Antibody Fv variants against a DUF5997 family protein from Allokutzneria

Target, the Allokutzneria DUF5997 family protein (possibly one domain of it): MKSPKSQTMKPSTAAKKLEVYLEATPAEFQEGVVSREELNALQADPPQWLRDLRRDGPFPRQVLALKLGVSISGLARGGITEALTSDQVEEIKAANPDWLRRERSVQVETLKEAARLKQRKAAQDH

Starting Fv, numbered sequentially along the heavy (H:) and light (L:) chains: VH: EVQLVQSGAEVKKPGESLRISCKGSGYTFKDHWIEWVRQMPGKGLEWMGDINPGNSATTYSPSFQGHVTISADKSISTAYLQWSSLKASDTAMYYCARPNQNLGGSFAYWGQGTLVTVSS VL: DIVMTQTPLSLPVTPGEPASISCKSSQSLLLSAISKNLLTWYLQKPGQSPQLLIYWASNRVSGVPDRFSGSGSGTDFTLKISRVEAEDVGVYYCQNMFTSDQTFGQGTKLEIK

All structures here are computed, so every effect on binding is a prediction rather than a measurement.

The first variant changes H:Trp33 to Asp in CDR-H1, where the tryptophan lies against target Arg101, Arg102 and Ser105. The result is a large predicted loss, and the starting design remains the parent sequence. The variant cannot be placed reliably on the target. A carboxylate might seem a natural partner for arginines, but H:Glu35 and H:Asp50 already supply that charge, and aspartate probably gives up too much packing surface.

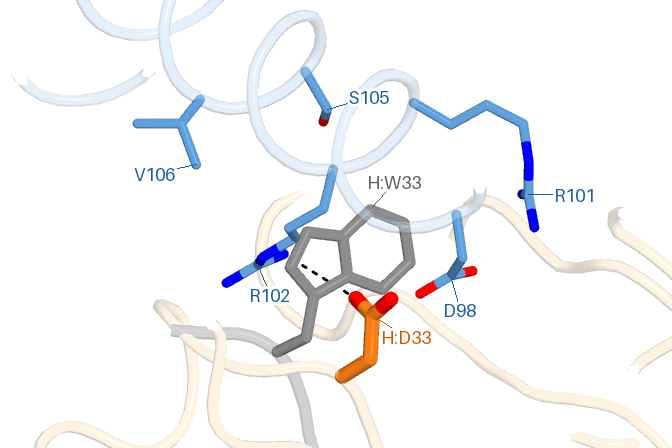
H:Trp33 to Asp, with the old side chain in gray, the new one in orange, and target residues including Arg101, Arg102 and Ser105 in blue. Dashes in these pictures mark polar contacts in a single prediction; the text goes by what most predictions agree on, which may be fewer bonds.

Another substitution of the same tryptophan is H:Trp33 to Phe. This is predicted to be advantageous, and the variant becomes the parent sequence. The ring keeps target Arg102 and Ser105 but leaves Arg101. H:Pro99 now meets Arg102, and H:Gln101 hydrogen bonds to the backbone of target Trp99. Against that, H:Asp50 loses its salt bridge to Arg102 and sits near the like-charged target Asp98, while H:Asn55 loses a hydrogen bond to Ser105. With such mixed changes the cause is uncertain, though a smaller aromatic ring may let the neighboring loops settle closer.

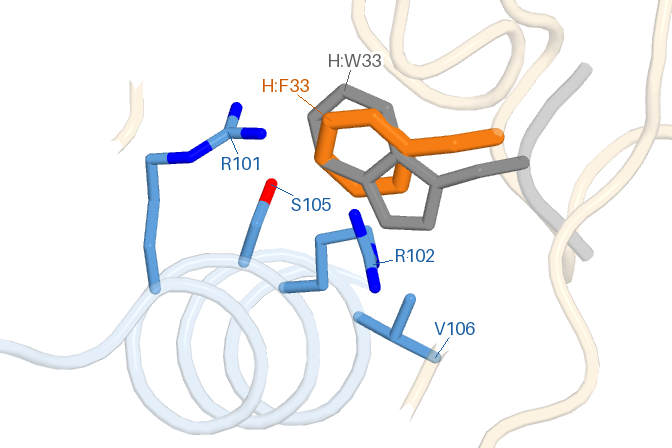
H:Trp33 to Phe, beside target Arg101, Arg102, Ser105 and Val106.

In CDR-L1, L:Leu31 rests on target Ile92 and Pro97, and the next variant changes L:Leu31 to His. The substitution is predicted to be severely damaging and is dropped. No dependable binding arrangement emerges. The polar, flat imidazole is probably a poor replacement for a branched aliphatic group on this nonpolar patch.

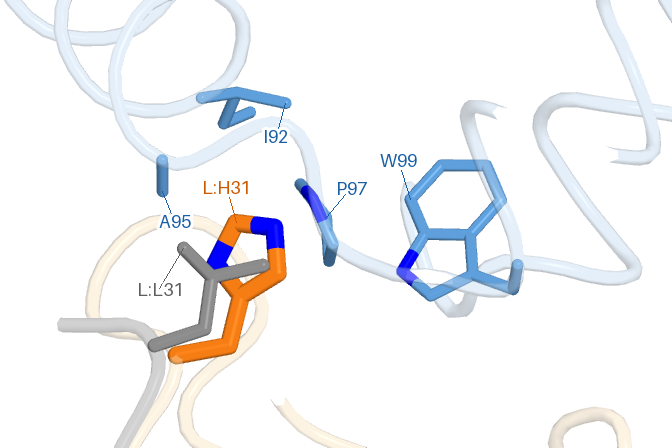
L:Leu31 to His, overlaid on the parent's pose, with target Ile92, Ala95, Pro97 and Trp99.

H:Phe33 to Arg replaces the ring that covers target Arg102 and Ser105. A large predicted loss follows, so phenylalanine stays. The model finds no convincing position for this Fv. A positive charge next to target Arg101 and Arg102 is likely to be repelled, and since aspartate also fares badly here, the site appears to prefer a neutral ring to either charge.

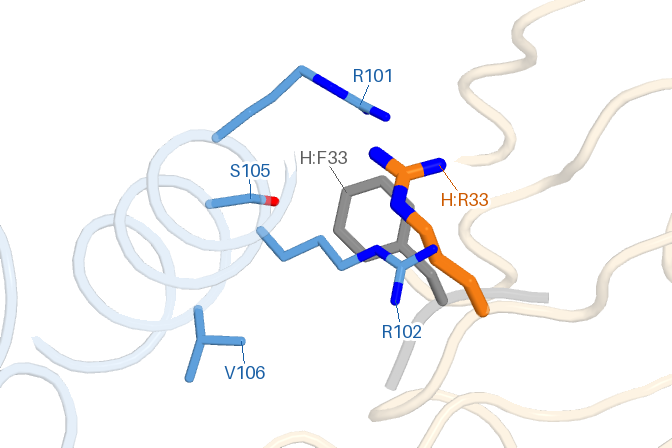
H:Phe33 to Arg, near target Arg101, Arg102 and Ser105.

H:Asn55 to Lys alters a CDR-H2 residue that, in the parent sequence, touches target Glu109 and hydrogen bonds to it. The substitution is predicted to be damaging and is not kept. Lysine only grazes Ser105 and Glu109 and forms no salt bridge, although L:Ile34 picks up target Ile80 elsewhere. The long, flexible side chain may be poorly placed to use the nearby opposite charge.

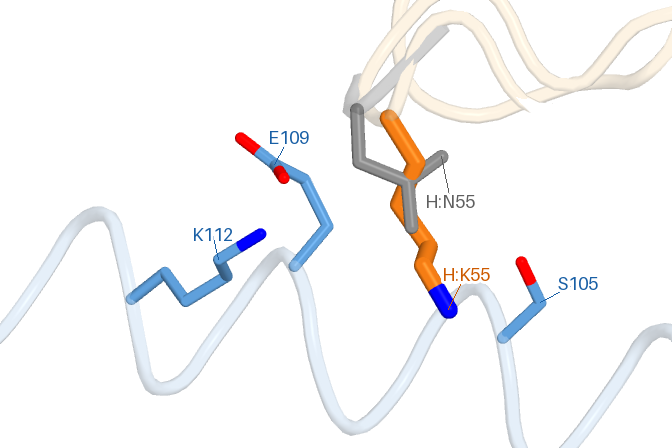
H:Asn55 to Lys, with target Ser105, Glu109 and Lys112.

Also in CDR-H2, H:Asn52 to Leu replaces a side chain that hydrogen bonds to target Ser105. This brings a predicted gain, and the leucine enters the parent sequence. It lies against both Ser105 and Val106. H:Asp50 regains its salt bridge to Arg102 and moves clear of Asp98, while L:Leu31 reaches target Trp99 and L:Ile34 meets Gly79. The H:Pro99 contact with Arg102 and the H:Gln101 bond to Trp99 disappear. Nonpolar coverage of the helix, together with better charge pairing, plausibly outweighs the lost hydrogen bonds.

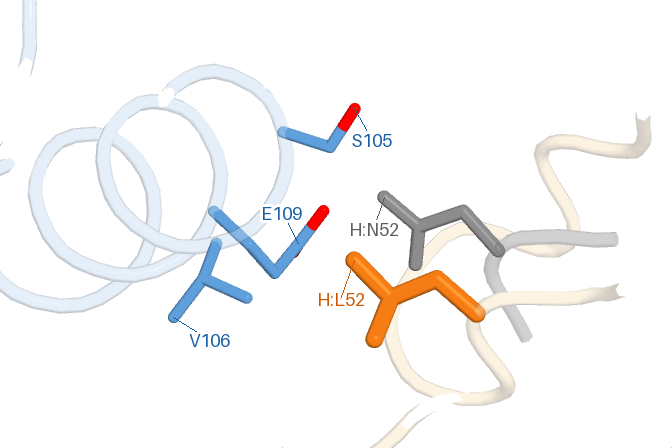
H:Asn52 to Leu, alongside target Ser105, Val106 and Glu109.

H:Glu35 in CDR-H1 forms a salt bridge with target Arg102, and the next substitution is H:Glu35 to Thr. It is predicted to be highly damaging, and the parent sequence stands. Threonine makes no consistent contact with the target, and L:Ala33 loses its packing against target Glu91. The short, neutral side chain presumably lacks both the reach and the charge to hold the arginine.

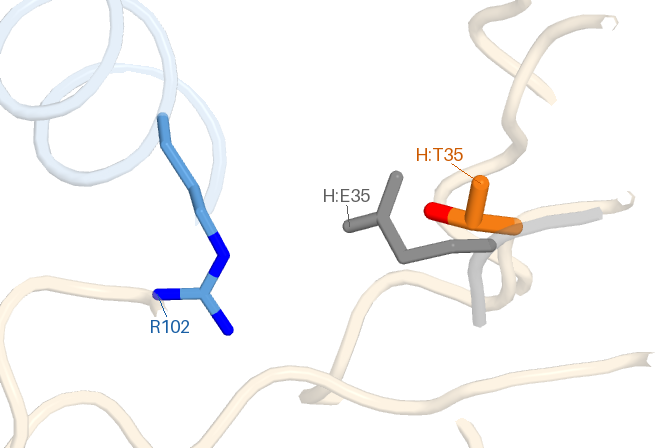
H:Glu35 to Thr, shown with target Arg102.

L:Ile34 to Gln changes a CDR-L1 residue that sits against target Gly79, Ile80 and Leu84. The variant shows a large predicted loss and is set aside. Its placement on the target is too uncertain to read contacts from. These target residues offer mostly nonpolar surface, where an amide would likely shed water without finding good hydrogen bond partners.

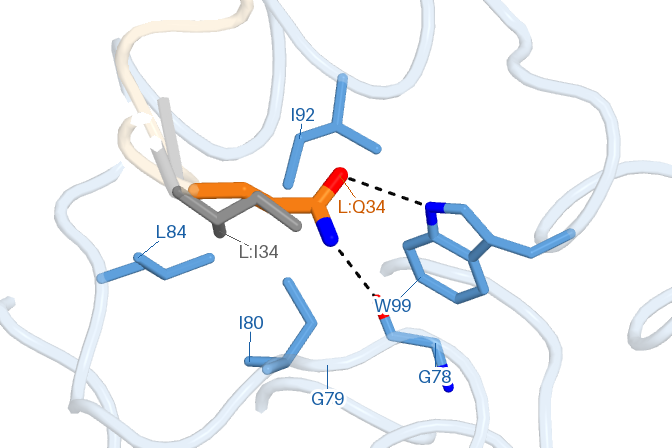
L:Ile34 to Gln, among target Gly79, Ile80, Leu84, Ile92 and Trp99.

H:Glu35 to Gln puts an amide of similar size in place of the carboxylate paired with target Arg102. The predicted loss is large, and glutamate is retained. Glutamine still hydrogen bonds to Arg102, H:Pro99 and the H:Gly105 backbone also engage it, and L:Gln102 meets target Asp98. However, L:Leu31, L:Ala33 and L:Phe98 lose packing on target Trp99, Glu91 and Pro97, respectively. Taken with the threonine result, this suggests that reaching the arginine is not enough and that the negative charge itself matters.

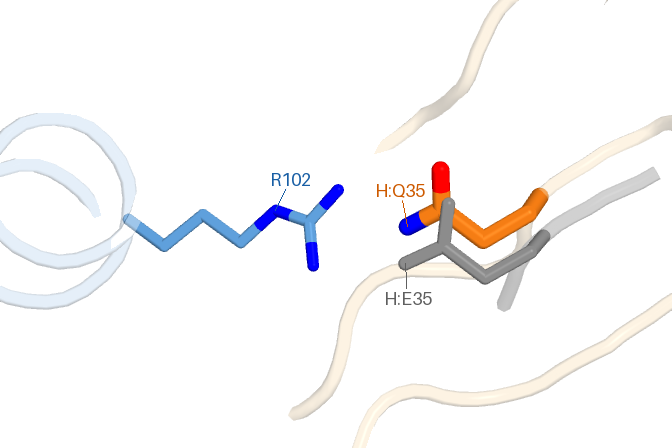
H:Glu35 to Gln, shown with target Arg102.

In CDR-H3, H:Gly105 to Tyr adds a side chain where the glycine has no persistent target contact. The substitution is predicted to be advantageous and is carried forward. Tyrosine nestles against target Trp99, Arg102 and Glu103 and hydrogen bonds to Glu103. H:Thr59 gains packing on Arg101, while H:Asn102 leaves target Arg77. The ring probably fills unused space, offering a flat face to the tryptophan and arginine and a hydroxyl suited to the glutamate.

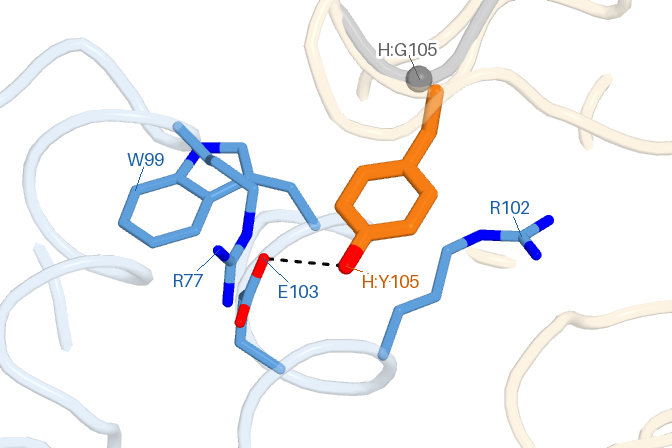
H:Gly105 to Tyr, with target Arg77, Trp99, Arg102 and Glu103.

The next variant combines L:Ser32 to Lys, L:Lys36 to Ile and L:Phe98 to Tyr. In CDR-L1, the serine only brushes target Glu91 and the lysine only brushes Gly79. In CDR-L3, the phenylalanine lies on target Ala95 and Pro97 and makes a backbone-to-backbone hydrogen bond with Asp98. Together the substitutions give a predicted gain, and all three join the parent sequence. L:Lys32 makes a backbone hydrogen bond with Glu91, L:Ile36 settles on Gly79, and L:Tyr98 keeps Ala95 and the Asp98 bond but leaves Pro97. L:Ile34 also gains contact with target Leu84, and L:Leu38 with Trp99. A snugger CDR-L1 may explain the gain, but no single substitution can be credited.

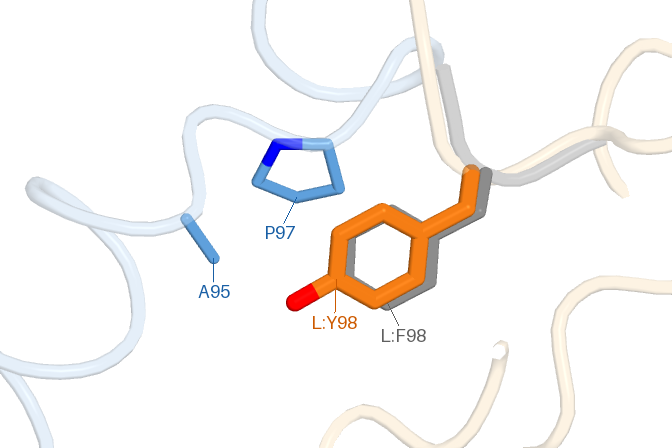
L:Phe98 to Tyr, next to target Ala95 and Pro97.

H:Phe33 to Gly, L:Ile36 to Ser and L:Leu38 to Ile are made together, at residues that touch target Arg102, Gly79 and Trp99, respectively. The combination is predicted to be damaging and is discarded. None of the new residues holds a lasting contact. L:Ile34 loses Leu84, the backbone bond to Asp98 shifts from L:Tyr98 to L:Met97, and L:Leu31 gains Glu91. Reduced packing is the likely cause, though its share at each site is unknown.

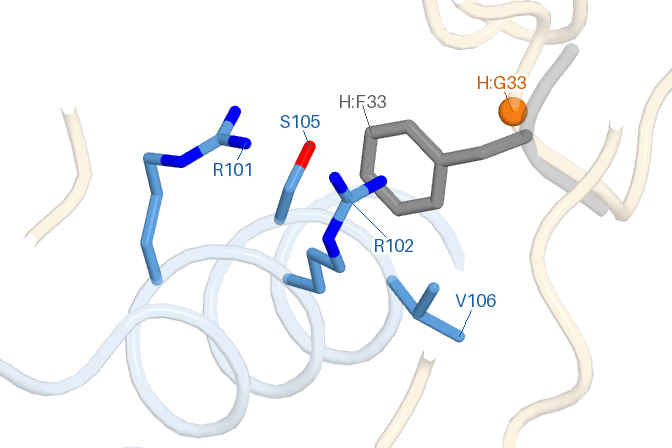
H:Phe33 to Gly, near target Arg101, Arg102 and Ser105.

L:Leu31 to Phe enlarges a residue that now contacts target Ile92, Pro97 and Trp99. This produces a large predicted loss, so leucine remains. Phenylalanine touches the same residues, and L:Tyr98 gains Pro97, but L:Lys32 and L:Ala33 lose their backbone hydrogen bonds with Glu91, and L:Ala33 leaves target Gln88. The ring may push the loop off the helix. With histidine also faring badly, shape seems to matter here as well as nonpolar character.

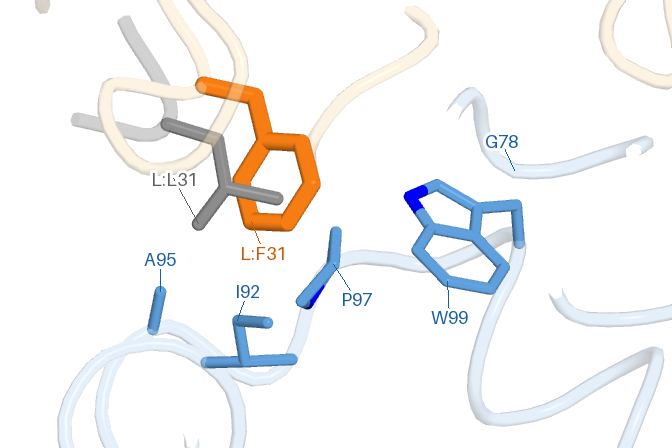
L:Leu31 to Phe, among target Ile92, Ala95, Pro97 and Trp99.

Another variant combines H:Phe33 to Leu, H:Leu52 to Met and L:Ile36 to Ala. The old residues cover target Arg102, Ser105 with Val106, and Gly79, respectively. The set is predicted to be strongly damaging, and none of it is kept. No trustworthy complex is obtained, so contacts cannot show which change is responsible. All the replacements are nonpolar, which suggests that hydrophobicity alone does not preserve the fit.

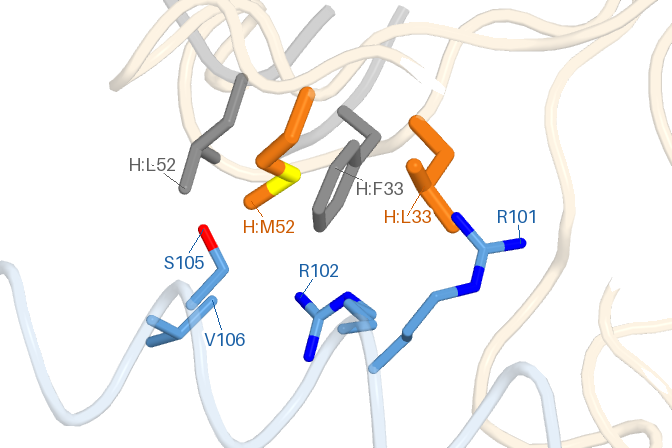
H:Leu52 to Met and H:Phe33 to Leu, with target Arg101, Arg102, Ser105 and Val106.

L:Met97 to Leu changes a CDR-L3 residue in only marginal contact with target Asp98. The substitution is predicted to be tolerated, with no clear difference, and the parent sequence is unchanged. Leucine is just as loosely associated with Asp98, so this side chain probably contributes little directly.

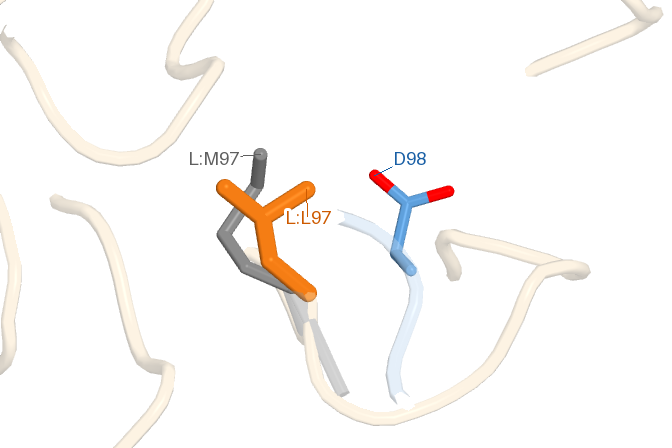
L:Met97 to Leu, shown with target Asp98.

In CDR-H2, H:Gly54 to Ala adds a methyl group where the glycine skims target Glu109. Predicted binding is essentially unchanged, and glycine stays. Alanine rests on Glu109, and H:Asn55 forms a hydrogen bond to it. These added contacts may be too exposed to solvent to count for much.

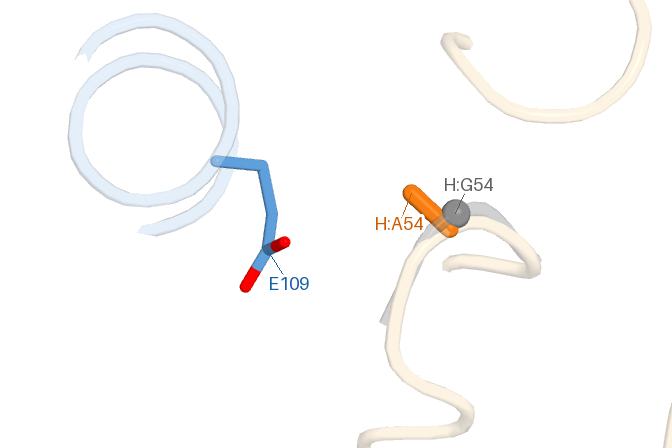
H:Gly54 to Ala, shown with target Glu109.

H:Asn55 to Ser shortens a residue that by now only lightly touches target Ser105 and Glu109. It is predicted to be tolerated without a clear gain and is not adopted. Serine lies against Glu109. Given the earlier lysine result, this position seems to accept small polar residues more readily than a long charged one.

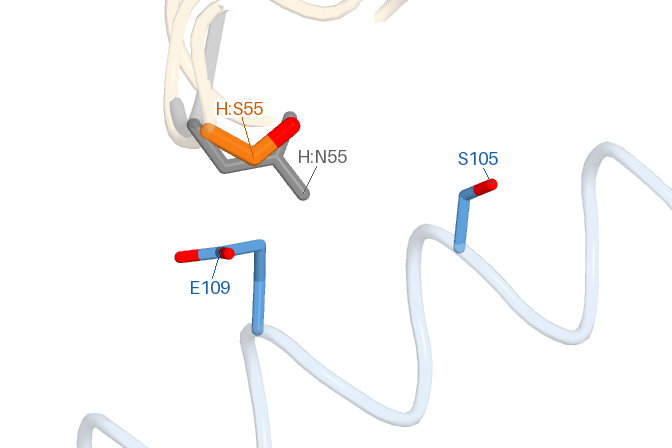
H:Asn55 to Ser, with target Ser105 and Glu109.

The best design carries H:Trp33 to Phe, H:Asn52 to Leu, H:Gly105 to Tyr, L:Ser32 to Lys, L:Lys36 to Ile and L:Phe98 to Tyr. It shows a large predicted gain over the start, and its interface is modeled with confidence.

Final sequence: VH: EVQLVQSGAEVKKPGESLRISCKGSGYTFKDHFIEWVRQMPGKGLEWMGDILPGNSATTYSPSFQGHVTISADKSISTAYLQWSSLKASDTAMYYCARPNQNLGYSFAYWGQGTLVTVSS VL: DIVMTQTPLSLPVTPGEPASISCKSSQSLLLKAISINLLTWYLQKPGQSPQLLIYWASNRVSGVPDRFSGSGSGTDFTLKISRVEAEDVGVYYCQNMYTSDQTFGQGTKLEIK

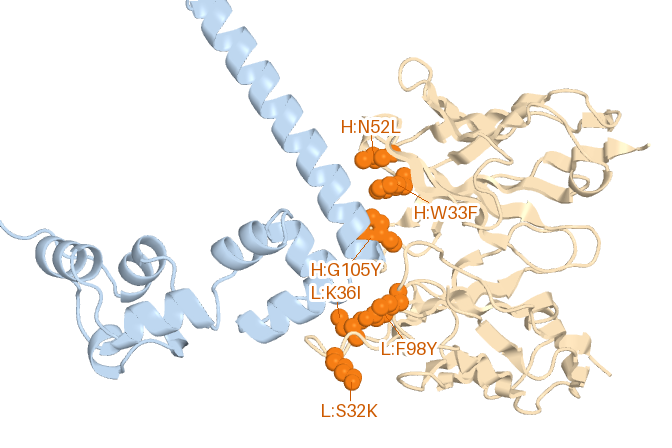
The whole final complex, with the target in pale blue, the Fv in pale orange and the side chains that differ from the start as orange spheres.

Around target Arg101 and Arg102, the predictions favor acidic partners flanked by neutral packing residues. H:Glu35 needs its charge for Arg102, and H:Asp50, which was never varied, pairs with both arginines. Phenylalanine is preferred at H:33, leucine at H:52 over Ser105 and Val106, and tyrosine at H:105 against Trp99, Arg102 and Glu103.

On the nonpolar surface formed by target Gly79, Ile80, Leu84, Ile92, Pro97 and Trp99, the predictions favor well-fitted aliphatic side chains, above all L:Leu31 and L:Ile34. L:Ile36 and L:Leu38 add packing, though they were tested only in combinations. Backbone hydrogen bonds from L:Lys32 and L:Ala33 to target Glu91, and from L:Tyr98 to Asp98, appear worth preserving.

The predictions argue against either charge at H:33, a neutral residue at H:35, a ring at L:31, a polar amide at L:34 and lysine at H:55. Conservative changes at H:54, H:55 and L:97 make little predicted difference.